# Editing a minibinder against a Betaproteobacteria toxin

Our target was a toxin from Betaproteobacteria.

Target sequence: MLRIRFTNSAEADLLELWLTIAEENLVAADESLDSIQSTVSLLATQPEMGRARPELANGLRCFPTRTSYIIFYMLDKDGLLVVRMLHHARDIDADYFS

Starting binder: MSLEEIIELGERAIGHLRYGRDFVRFMIKLLRKTKDPRSFKFLNLESDISRLRELFKAAREFYSAYREARENGLLEEFIEYFEKKAEQ

Structure prediction before any mutation:
């Protein structure tokens, strides 16, 4: 199982998504954290499961969660690095990863 | 609840978090509803999942205090207190 790390941008995305969901349903917001943690743990065991997105950033992969959010991550010498977590309805471009 | 009690809830939420002032600054920005998510591109500092659990516990408790402030008509005073605290 790879070591799991989050960038500051990914931490901010996670707090923002939690607050967004919590405005309507606190239980759903807490469940989204559990879903994301389970998904990241799964990716740490099978990092090739995510779809490669080289057009967005070199080495970038993405994998959907059970929520409306997509995990964007890459592999480096220290393991699995979560770089962003973005709502699937967003018009996602390379600016999110710079 | 009184303003003092609500402030105490918010202070306890951040009490053991090593990101104290940065966390408060970040939460205030989120609660003010910034228009551009990319405005949170601070630093590419890396953290592990165990540090995120501490952060989420603090976020949940701080948001609970925020909601108490809103329900008691004390939201402006709550925000002002924590903005001032984040500047220190």
């Amino acid at each position: 199982m790879l070591r799991i790390r989050f960038t500051n941008s990914a931490e901010a995305d996670l707090l923002e998504l939690w607050l967004t969901i919590a405005e309507e349903n606190l239980v759903a917001a807490d469940e989204s954290l559990d879903s994301i943690q389970s998904t990241v743990s799964l990716l740490a065991t099978q990092p090739e499961m995510g779809r490669a997105r080289p057009e967005l950033a070199n080495g970038l992969r993405c994998f959907p969660t059970r929520t409306s959010y997509i995990i964007f991550y890459m592999l480096d010498k220290d393991g699995l690095l979560v770089v962003r977590m973005l709502h699937h309805a967003r018009d996602i471009d390379a600016d999110y990863f710079s | 609840m009184s303003l003092e009690e609500i402030i105490e809830l918010g202070e306890r939420a951040i009490g053991h978090l090593r990101y104290g002032r940065d966390f408060v600054r970040f939460m205030i920005k989120l609660l003010r509803k910034t228009k551009d998510p990319r405005s949170f591109k601070f630093l590419n500092l890396e953290s592990d999942i165990s540090r995120l659990r501490e952060l989420f516990k603090a976020a949940r408790e701080f948001y609970s205090a925020y909601r108490e402030a809103r329900e008691n008509g004390l939201l402006e005073e709550f925000i002002e207190y924590f903005e001032k605290k984040a500047e220190q």

Every structure and binding effect here was predicted by a computer model rather than measured.

## 1. F56L

We began with binder F56, which rested against target L14, L15 and L33. F56L left predicted binding about the same, so the starting design remained the incumbent, our best so far. Leucine lost target L15 while binder L52 gained target L14, perhaps compensating.

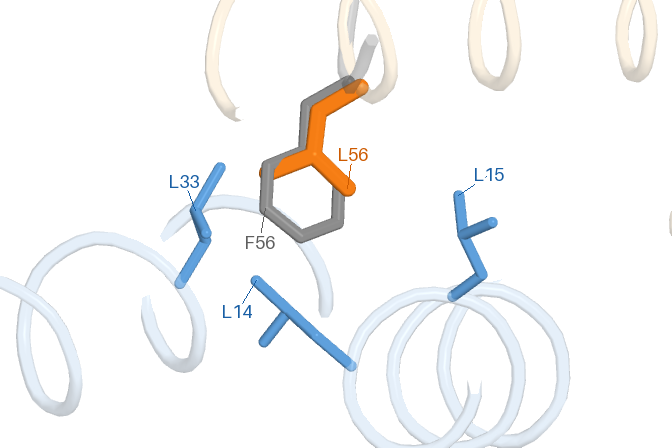
F56L beside target L14, L15 and L33, with the old side chain gray, the new one orange and target residues blue. Each close-up shows one of several predicted models, with close polar atoms joined by dashes; some don't hold up in repeat predictions, and the text doesn't count them.

## 2. L30Q+P37R+S47K

Binder L30 touched target L15, E16 and L19; binder P37 grazed target E16; and binder S47 hydrogen-bonded to target E11 and the F6 backbone. This mutant scored about level with the incumbent and was set aside. Q30 retained only target L19, R37 met target Y96 near the like-charged R90, and K47 kept just the backbone bond. Gains and losses may have cancelled.

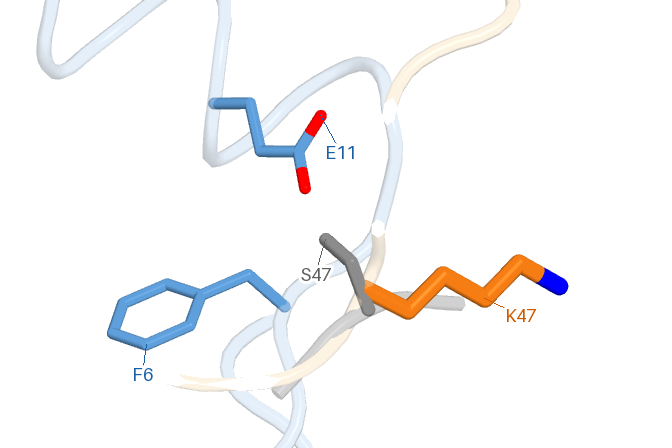
S47K beside target F6 and E11.

## 3. Y19D+E46S

Next came two binder loop residues: Y19, without a steady contact, and E46, salt-bridged to target R5. Predicted binding hardly moved, and the incumbent stayed. D19 found no partner and S46 only brushed target R5 and F6, suggesting the bridge was dispensable.

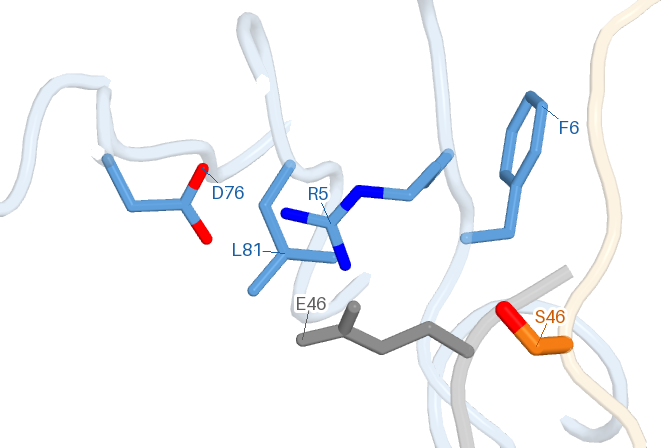
E46S with target R5, F6, D76 and L81.

## 4. S47W+R60E+R67M

Binder S47 bonded to target F6 and E11, binder R60 lay against target W18 and salt-bridged D30, and binder R67 skimmed target L26. The mutant was far less likely to bind, by the model, and was dropped. It could not be placed reliably. Tryptophan's bulk or repulsion between E60 and target D30 might have contributed.

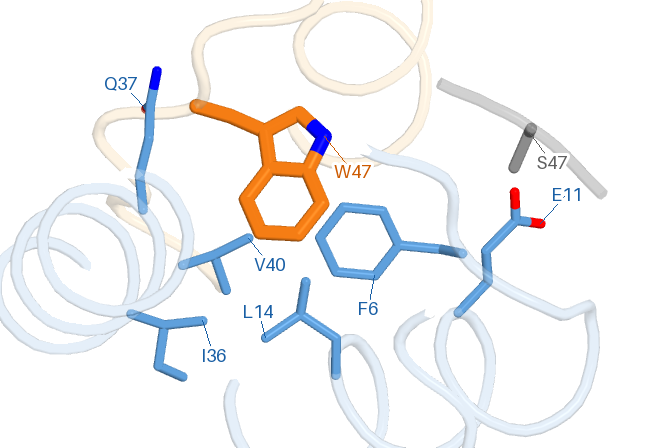
S47W laid onto the earlier pose, with target F6, E11, L14, I36, Q37 and V40.

## 5. K41L+S47E+L52I

Binder S47 and L52 both contacted target F6 and E11, whereas binder K41 had no lasting partner. Changing all three was predicted to impair binding, so the incumbent stood. With no trustworthy pose, repulsion between E47 and target E11 was only a guess.

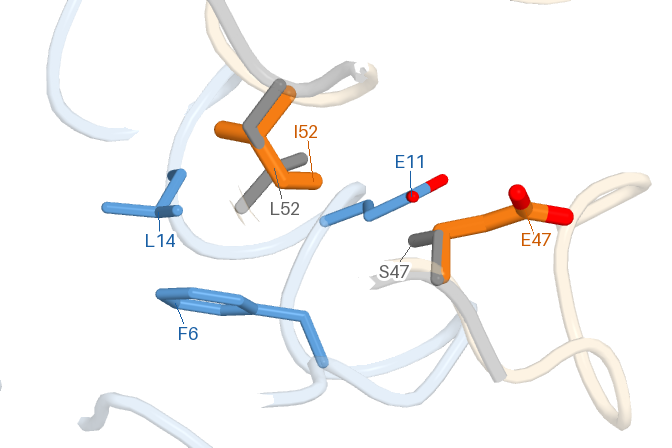
S47E+L52I near target F6, E11 and L14.

## 6. R51Y

What about R51, in the binder's fourth helix, which made no steady contact? R51Y was predicted to improve binding and was carried forward. Tyrosine merely grazed target E11, but binder F23, K35 and I49 gained target L15, E16 and I4, respectively. The benefit may therefore have been indirect.

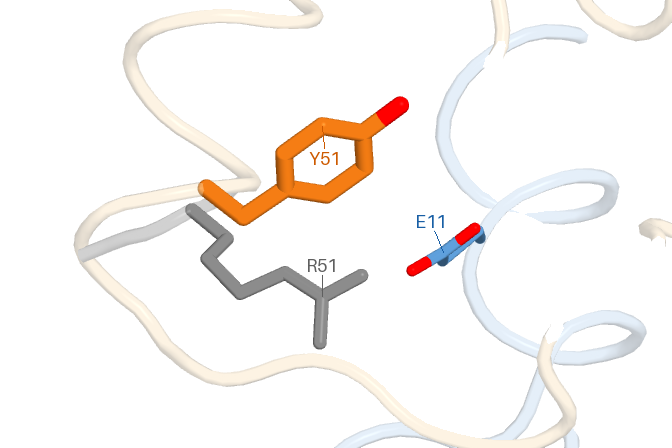
R51Y beside target E11.

## 7. F42L+S47A+I49L

Binder F42 lacked a steady partner, S47 bonded to target F6 and E11, and binder I49 touched target I4. Superior by the score, this mutant became the incumbent. L42 and A47 settled against target E11, the backbone bond survived, and L49 reached both target I4 and F6. That packing plausibly outweighed contacts lost by binder F23 and K35, though no edit was isolated.

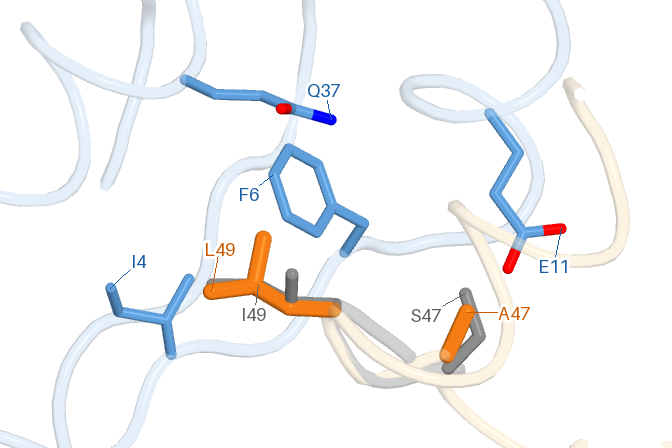
S47A+I49L with target I4, F6, E11 and Q37.

## 8. M27F

Over in the binder's second helix, M27 leaned on target L19. M27F was predicted to bind more tightly and was kept. Phenylalanine held that contact, while binder F23, L31 and F40 picked up target L15, L19 and A12, respectively. The rigid ring perhaps seated the binder better along this hydrophobic stripe.

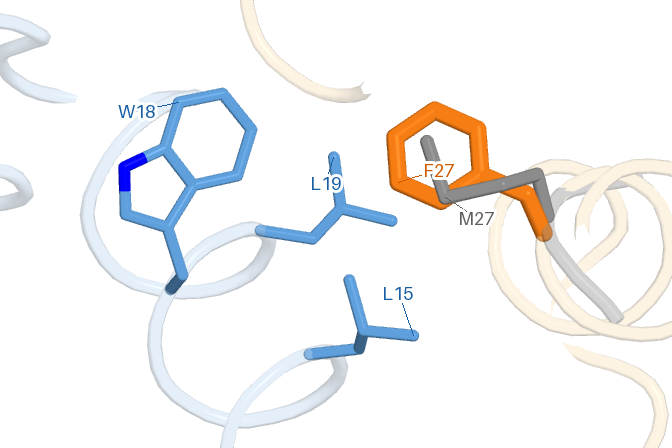
M27F with target L15, W18 and L19.

## 9. A47T

Back in the binder's loop, A47 touched target E11 and bonded to the F6 backbone. A47T proved inferior by the score, so alanine stayed. Threonine preserved the bond but lost the E11 contact, and binder F27 left target L19. Since long lysine had been tolerated, branching beside the backbone seemed a likelier problem than size alone.

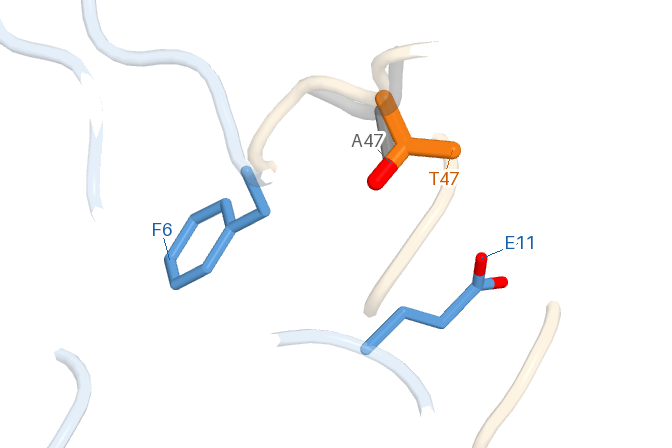
A47T beside target F6 and E11.

## 10. N44P+F56M

Binder N44 brushed target N8, and binder F56 by now touched target L14, L15, W18 and L33. Together the edits were predicted to improve binding greatly, and both were adopted.

M56 kept the same partners, and P44 grazed target N8 and E11. Binder L43 and L52 gained target A12 and L14, respectively, and the binder's A47 backbone bonded to target E11, although some other contacts lapsed. Proline may have steadied the loop, or flexible methionine fitted better; we could not separate them.

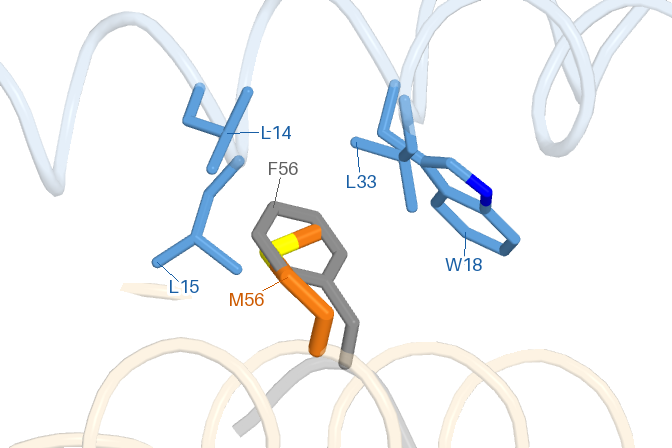
F56M among target L14, L15, W18 and L33.

## 11. F26L

Binder F26 covered target A12 and L15. With leucine there, predicted binding was much weaker, and phenylalanine was retained. L26 touched the same residues, while contacts elsewhere came and went; the losses included binder K33's salt bridge to target E23. These shifts did not clearly explain so large a drop, though a broad ring may cover a small alanine better.

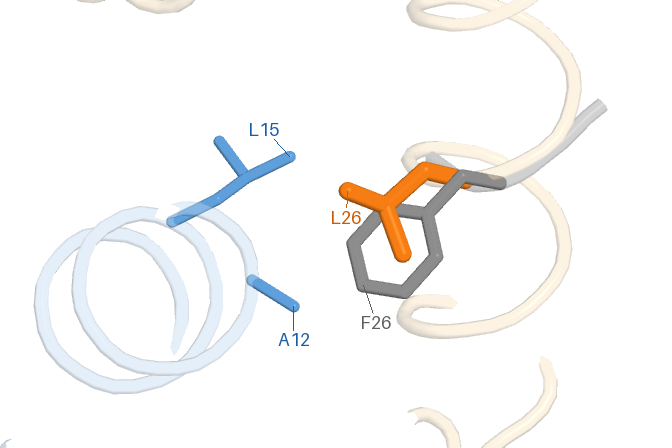
F26L against target A12 and L15.

## 12. F26Y+E46A+Y63T

Again binder F26 started against target A12 and L15. Binder E46 paired with target R5, and binder Y63 spanned target W18, L19, A22 and L26. The mutant was far inferior by the score and was discarded. No dependable pose emerged. Burying a hydroxyl at binder position 26 or removing the ring at 63 could have been costly.

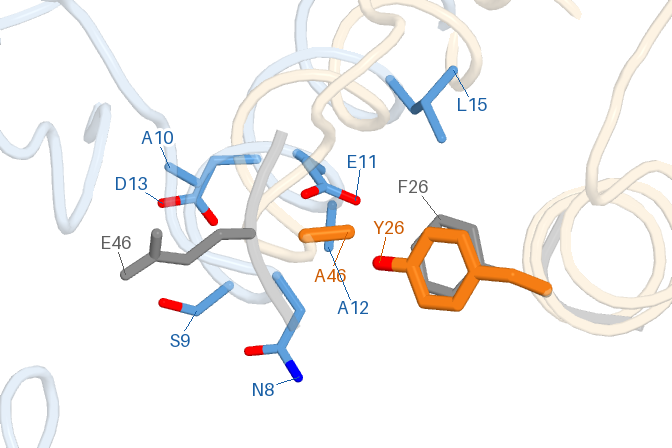
F26Y+E46A laid onto the earlier pose, with target N8 through D13 and L15.

## 13. F40Q

In the binder's third helix, F40 lay across target N8 and S9. The model judged F40Q less likely to bind, leaving the incumbent in place. Glutamine scarcely reached either residue, binder L43 lost target L15, and binder L45 lost its backbone bond to target N8. The ring probably helped support the neighbouring loop.

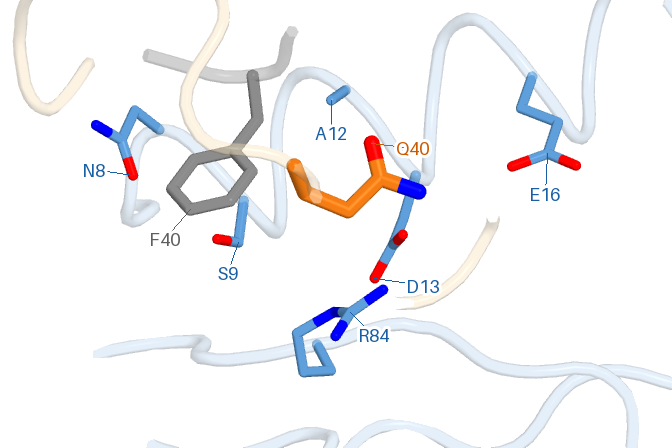
F40Q with target N8, S9, A12, D13, E16 and R84.

## 14. L43S+A47P+L55F

Binder L43 touched target E11, A12 and L15; binder A47 bonded to target F6 and E11; and binder L55 met target L15. This combination was predicted to bind more weakly and was not kept. S43 hydrogen-bonded to target E11 but lost leucine's packing. P47 held target F6 but, lacking a backbone NH, lost the E11 bond. F55's added contact with target E11 apparently could not compensate.

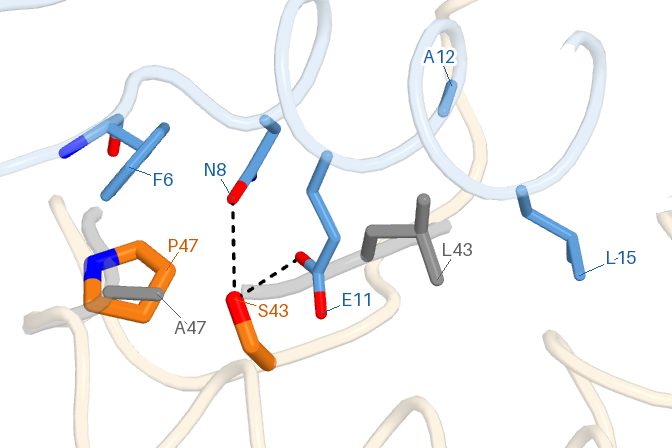
L43S+A47P with target F6, N8, E11, A12 and L15.

## 15. F23I+A47N+R53Q

Here binder F23 rested on target L15, binder A47 engaged target F6 and E11, and binder R53 skimmed target Q37. The edits were predicted to impair binding severely, and the incumbent held. N47 kept the backbone bond to target F6 and hydrogen-bonded to E11, while Q53 still grazed target Q37. But I23 and binder L30 both lost target L15, and binder K33's salt bridge disappeared. Poorer second-helix packing was one possible cause.

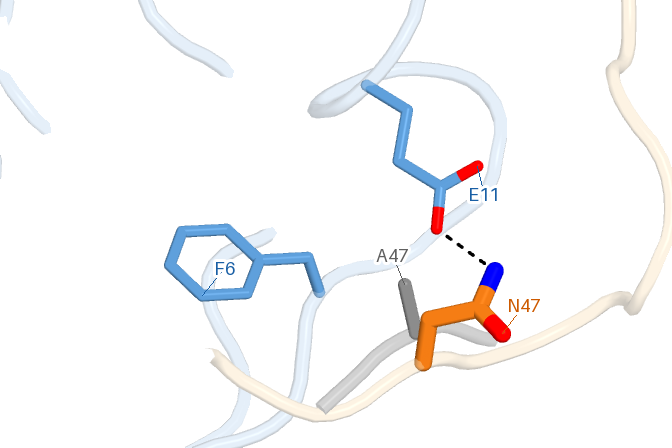
A47N beside target F6 and E11.

## 16. D48V+L52W+R67M

Binder L52 nestled against target F6 and L14. Binder D48 only brushed target R3 and I4, as binder R67 did target L26. By the model, this mutant was much less likely to bind, and it was rejected. Its placement was uncertain, but tryptophan may have overfilled leucine's space.

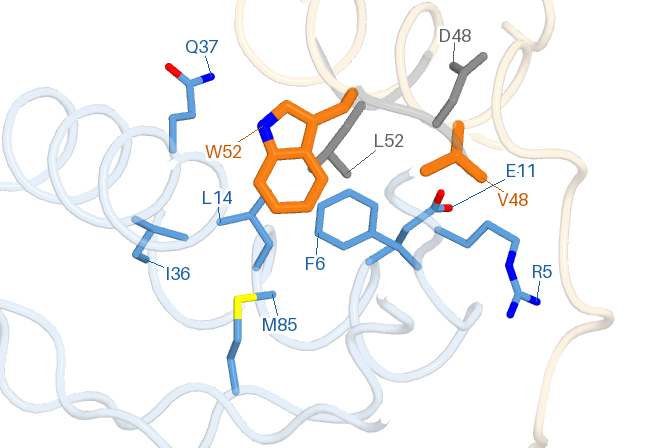
D48V+L52W with target R5, F6, E11, L14, I36, Q37 and M85.

## What the predictions favored

The best design was mutant 10, carrying M27F+F42L+N44P+S47A+I49L+R51Y+F56M. It was predicted to bind far more tightly than the start, with a confidently modelled interface.

Final binder: MSLEEIIELGERAIGHLRYGRDFVRFFIKLLRKTKDPRSFKLLPLEADLSYLRELMKAAREFYSAYREARENGLLEEFIEYFEKKAEQ

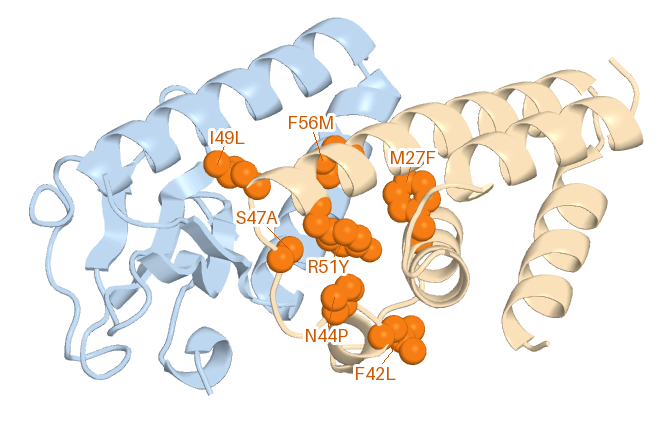
The final complex, with the target pale blue, the binder pale orange and side chains changed from the start as orange spheres.

So what did this target want? The predictions favored hydrophobic cover along its helix from A12 to L19, especially around L15. On the binder, that meant phenylalanine at 26, 27 and 40, each supported by a single edit, as was tyrosine at the peripheral position 51. Evidence for binder F23, L43, L49, L52, M56 and Y63, and for R60 opposite target D30, came only from combined edits.

They also favored a binder loop bonding backbone to backbone with target F6 and N8, with proline at 44 and alanine at 47 in the best version. The clearest binder changes to avoid were losing the rings at 26 or 40 and placing threonine at 47. More tentatively, the predictions discouraged tryptophan at 47 or 52, and acidic side chains facing target E11 or D30.